Nanobody recognition of an AAA family ATPase from Staphylococcaceae

This site asks a binder to cover exposed hydrocarbon while accommodating the charged groups around it. Burying greasy side chains is generally favorable, but a charge or backbone group stripped of water needs a new partner.

Target: MLQTLSIKQFAIIEELEVQLSDGLTVLSGETGSGKSIIIDAIGQLIGMRASSDFVRHGEKKAVIEGIFDIDESKDAIHILKNMDIDVDEDFLLVKREIFSSGKSLCKINNQTVTLQDLRKVMQELLDIHG

Starting nanobody: EVQLVESGGGLVQTGGSLRLSCTASGSPVFKYLGGWYRQVPGTQYELVAGILPGGLILYEDSVKGRFTISRDNAKNTLYLQMNSLKPEDTGMYYCAGYNRSTGELSWGQGTQVTVSS

Numbering is sequential along each chain, with no antibody scheme applied. All structures and changes in binding described here are computed predictions, with no experimental observation behind them. Each mutant is made from, and compared with, the best design so far, called the working design.

1. The first substitution is G to Y at binder position 103 in CDR3, where glycine makes a backbone-to-backbone hydrogen bond with target R49. The mutant outperforms the start in silico and becomes the working design. Tyrosine keeps that bond and lies against target R119, probably supplying surface that glycine lacks. Binder Q44 also gains a hydrogen bond to target S33.

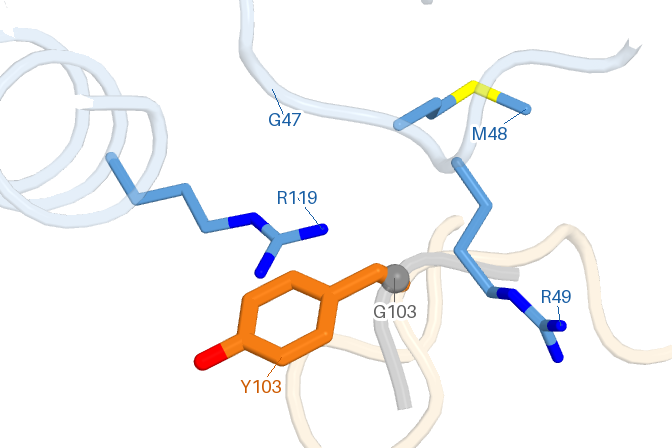
G to Y at position 103 near target R49 and R119, with the old side chain gray, the new one orange and target residues blue. These views use one predicted model apiece and draw its polar contacts as dashes; some don't hold up in repeat predictions, and the text doesn't count them.

2. Four substitutions come together: K to R at 31, L to W at 52, L to I at 58 and Y to S at 98. The old residues respectively graze target D127 and G130 and contact I39/I42, L24/K35 and I46/M48. In silico, the mutant underperforms severely. No reliable binding arrangement emerges, so crowding at 52 and lost packing at 98 are only conjectures.

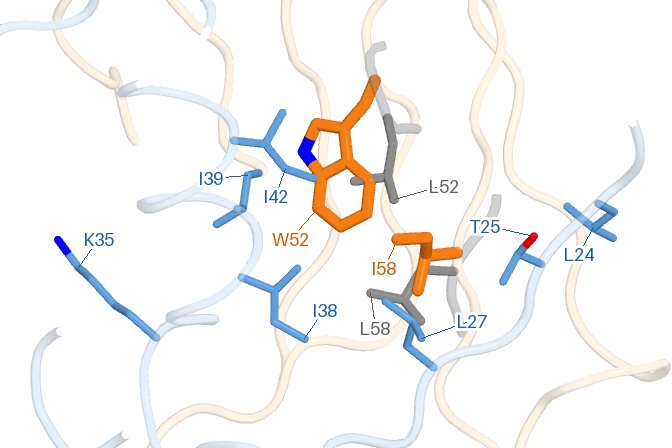
L to W at 52 and L to I at 58, near target L24, K35, I39 and I42.

3. G to Q at position 54 alters a CDR2 residue that only brushes target M1 and L126. Computed performance is essentially unchanged, and Y103 remains the only retained substitution. Glutamine rests on target M1 and hydrogen-bonds to the L2 backbone, while the binder's Q44 bond disappears. The new contacts bring no evident net benefit.

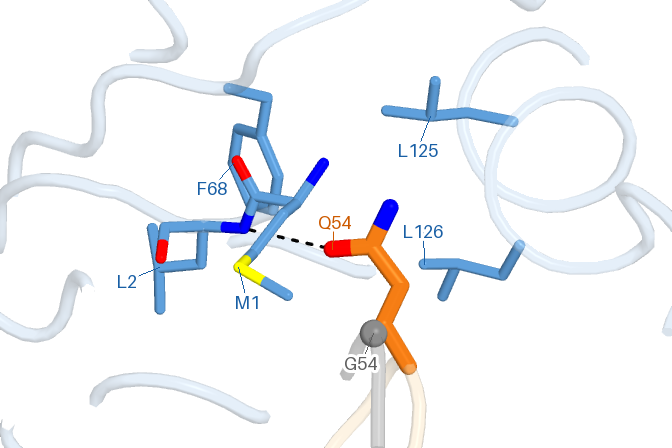
G to Q at 54, near target M1, L2 and L126.

4. Y to W at position 103 enlarges the residue that meets target R49 and R119. The mutant matches the working design in silico without replacing it. Tryptophan preserves both the backbone bond and the packing, suggesting that either large aromatic suits the arginine's flat group and hydrocarbon stem.

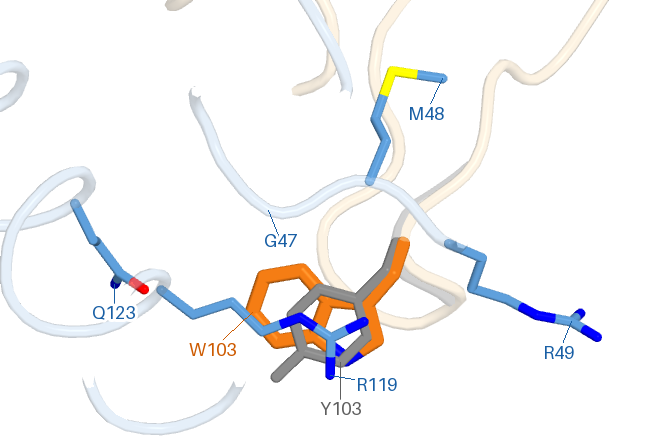
Y to W at 103, near target R49 and R119.

5. This mutant combines G to R at 54, L to I at 56, I to L at 57 and Y to F at 103. Beforehand, 54 skims target M1 and L126, 56 contacts L20, 57 has no steady partner and 103 meets R49 and R119. It underperforms in silico. Phenylalanine lies against target R119 and Q123, but its backbone bond to R49 is gone, as is the packing of binder E104 there. That loosening may matter, though the CDR2 substitutions could also contribute.

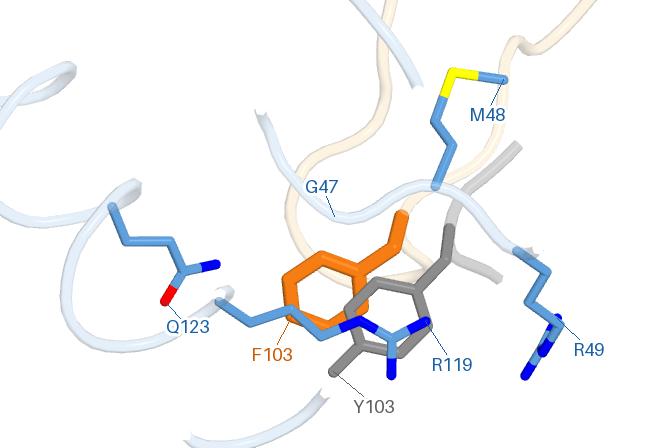
Y to F at 103, near target R49, R119 and Q123.

6. Y to M at position 103 puts a flexible chain in place of the ring on target R119. The result underperforms by a wide margin in silico. Methionine still reaches R119, but the backbone bond and binder E104's packing on target R49 both vanish. The tyrosine may help hold the loop in register.

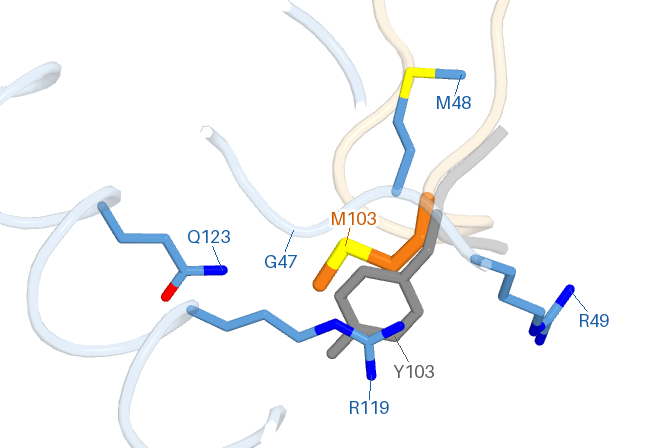
Y to M at 103, near target R49 and R119.

7. The substitutions are Y to E at 32, L to S at 33, P to I at 53 and Y to G at 98. The originals contact target L126/D127, I39/I46, I42/L126 and I46/M48, respectively. This mutant underperforms drastically in silico, and its placement is uncertain. Stripping several hydrophobic contacts and putting an acid near target D127 are plausible causes that cannot be separated.

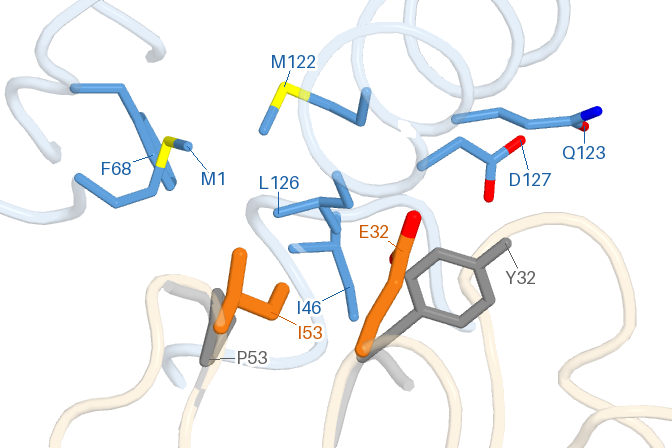
Y to E at 32 and P to I at 53, laid onto the earlier design's pose near target I46, L126 and D127.

8. Y to L at position 103 offers a branched side chain where tyrosine engages target R49 and R119. In silico it underperforms heavily. Like methionine, leucine touches R119 but forfeits the backbone bond, so hydrophobicity alone appears insufficient.

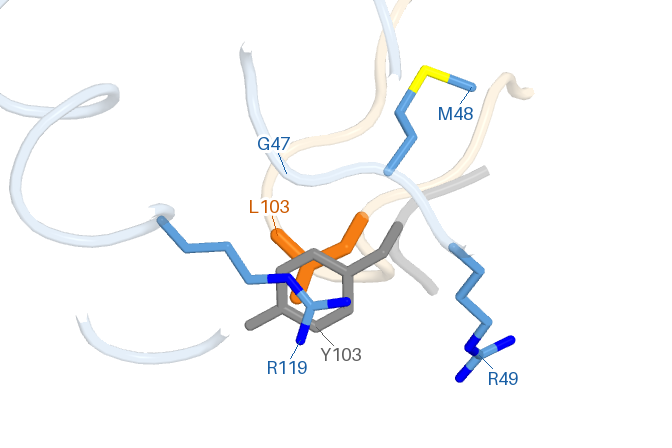
Y to L at 103, near target R49 and R119.

9. L to Y at position 56 changes the CDR2 residue resting on target L20. The mutant comes out about level in silico, and the working design stands. Tyrosine contacts both target L20 and L24, so there seems to be room for a ring but little reward.

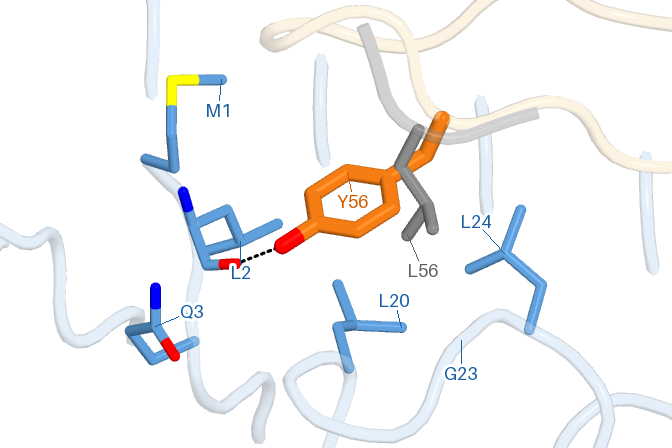
L to Y at 56, near target L20 and L24.

10. L to Y at 56 returns with L to Y at 33, G to I at 54 and R to S at 100. Besides the contacts already described at 54 and 56, binder L33 covers target I39 and I46, while binder R100 lies on Q123 and pairs with D127. The combination underperforms in silico. Position 33 loses target I46, and 100 loses its partners, salt bridge included. Since Y56 is tolerated alone, these losses are likelier explanations.

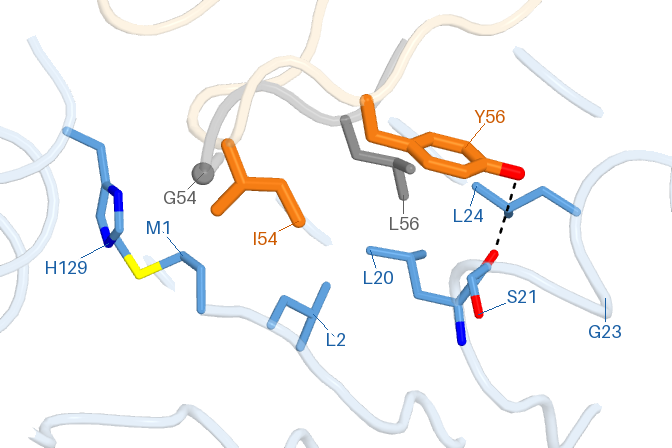
L to Y at 56 and G to I at 54, near target M1, L20, S21 and L24.

11. Next come Y to F at 32, G to S at 54, L to M at 58 and T to D at 102. Binder Y32 contacts target L126 and hydrogen-bonds to D127, L58 meets L24 and K35, G54 skims M1 and L126, and T102 grazes R49. The mutant greatly underperforms in silico. Phenylalanine keeps the packing without the hydrogen bond, and methionine loses target L24. These losses may outweigh new contacts with target M1 and R49 at 54 and 102.

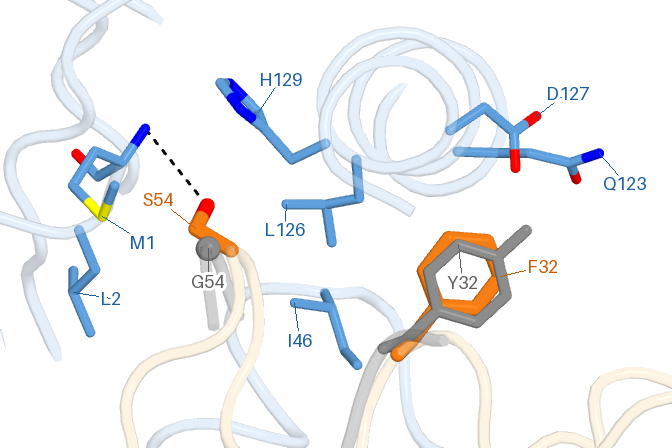
Y to F at 32 and G to S at 54, near target M1, L126 and D127.

12. This set comprises I to L at 57, Y to R at 98, Y to I at 103 and E to I at 104. Position 57 has no steady partner, 98 covers target I46 and M48, 103 meets R49 and R119, and 104 forms a salt bridge with R49. It underperforms sharply in silico, with no dependable model of the complex. Removing two rings and an acid plausibly undoes CDR3's hold.

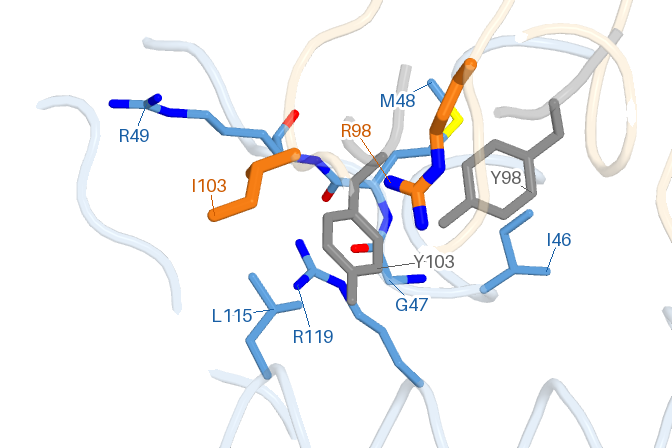
Y to I at 103 and Y to R at 98, near target I46, M48, R49 and R119.

13. Y to I at 32, L to K at 56, L to T at 58 and Y to S at 103 replace residues contacting target L126/D127, L20, L24/K35 and R49/R119, respectively. In silico, the mutant underperforms. Lysine gains a salt bridge with target D22, and serine a hydrogen bond to Q123. These apparently fail to offset the lost bond at 32, thinner packing at 58 and the lost backbone bond at 103.

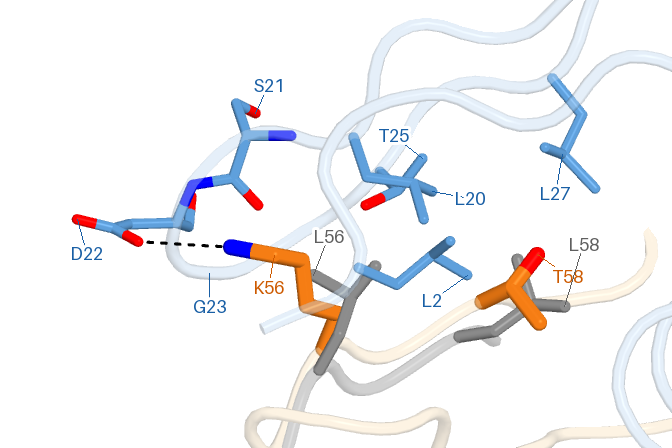
L to K at 56 and L to T at 58, near target L20, S21, D22 and T25.

14. The substitutions are L to I at 56, L to V at 58, Y to N at 103 and L to R at 105. The old side chains rest on target L20, L24/K35, R119 and M48, respectively. The mutant underperforms by far in silico. Asparagine keeps the backbone bond to target R49, so that bond is no guarantee. Arginine trades target M48 for a salt bridge with D40, position 56 loosens and binder R100 loses its salt bridge. Diminished hydrophobic packing may be part of the cost.

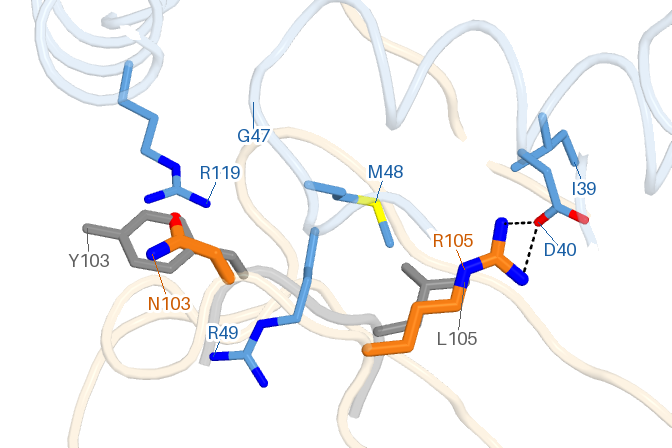
Y to N at 103 and L to R at 105, near target D40, M48, R49 and R119.

15. Here the substitutions are P to N at 28, P to I at 53, G to Q at 54 and G to D at 55. Binder P53 contacts target I42 and L126, G54 brushes M1 and L126, and the others lack steady partners. The mutant outperforms the working design in silico, and all four are retained. Isoleucine adds target L2 to proline's contacts, and glutamine meets M1 and L2, hydrogen-bonding to the latter's backbone. N28 and D55 find no steady partners. Q54 alone is neutral, so fuller packing at 53 is a plausible but unproven explanation.

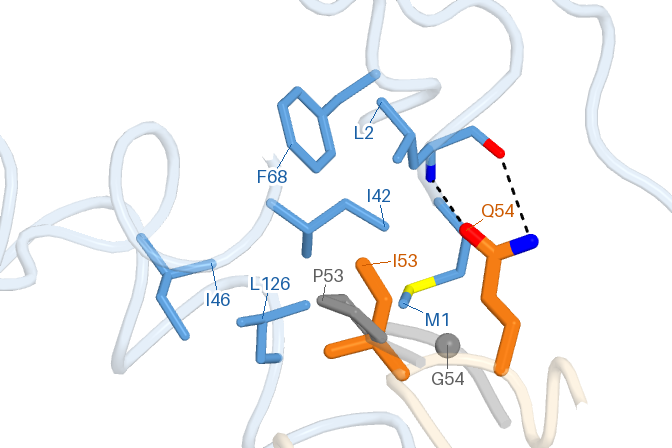
P to I at 53 and G to Q at 54, near target M1, L2, I42 and L126.

This mutant, carrying N28, I53, Q54, D55 and Y103, is the best overall. It far outperforms the start in silico, although its predicted interface is only moderately confident.

Final nanobody: EVQLVESGGGLVQTGGSLRLSCTASGSNVFKYLGGWYRQVPGTQYELVAGILIQDLILYEDSVKGRFTISRDNAKNTLYLQMNSLKPEDTGMYYCAGYNRSTYELSWGQGTQVTVSS

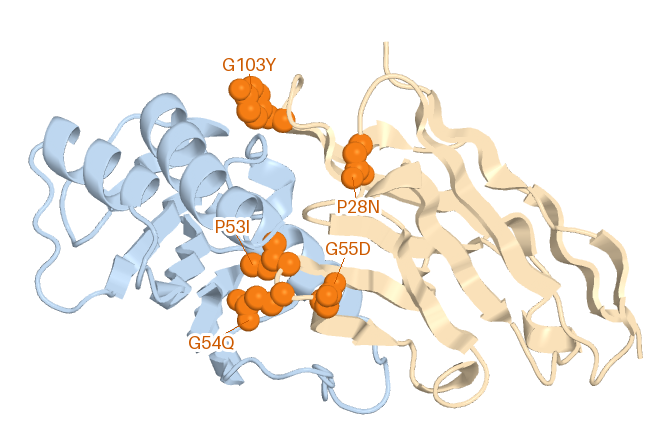
The final complex, with the target pale blue, the binder pale orange and side chains differing from the start as orange spheres.

The predictions favor hydrophobic coverage of the target's helices and neighboring residues: binder L33 and Y98 on I46, Y98 and L105 on M48, L47 and L52 on I39, I53 among L2, I42 and L126, and L58 on L24. They favor matched polar partners too: binder K31, Y32 and R100 for target D127, binder D61 for K35, and binder E104 for R49. Support for most of these comes from modelled contacts and combined substitutions.

The clearest predicted preference is at binder position 103, for tyrosine or tryptophan against target R119 with the backbone bond to R49 intact. Positions 54 and 56 tolerate larger residues. The predictions disfavor leucine or methionine at 103, and combinations that remove Y32 or Y98 or give up hydrophobic packing for new polar contacts.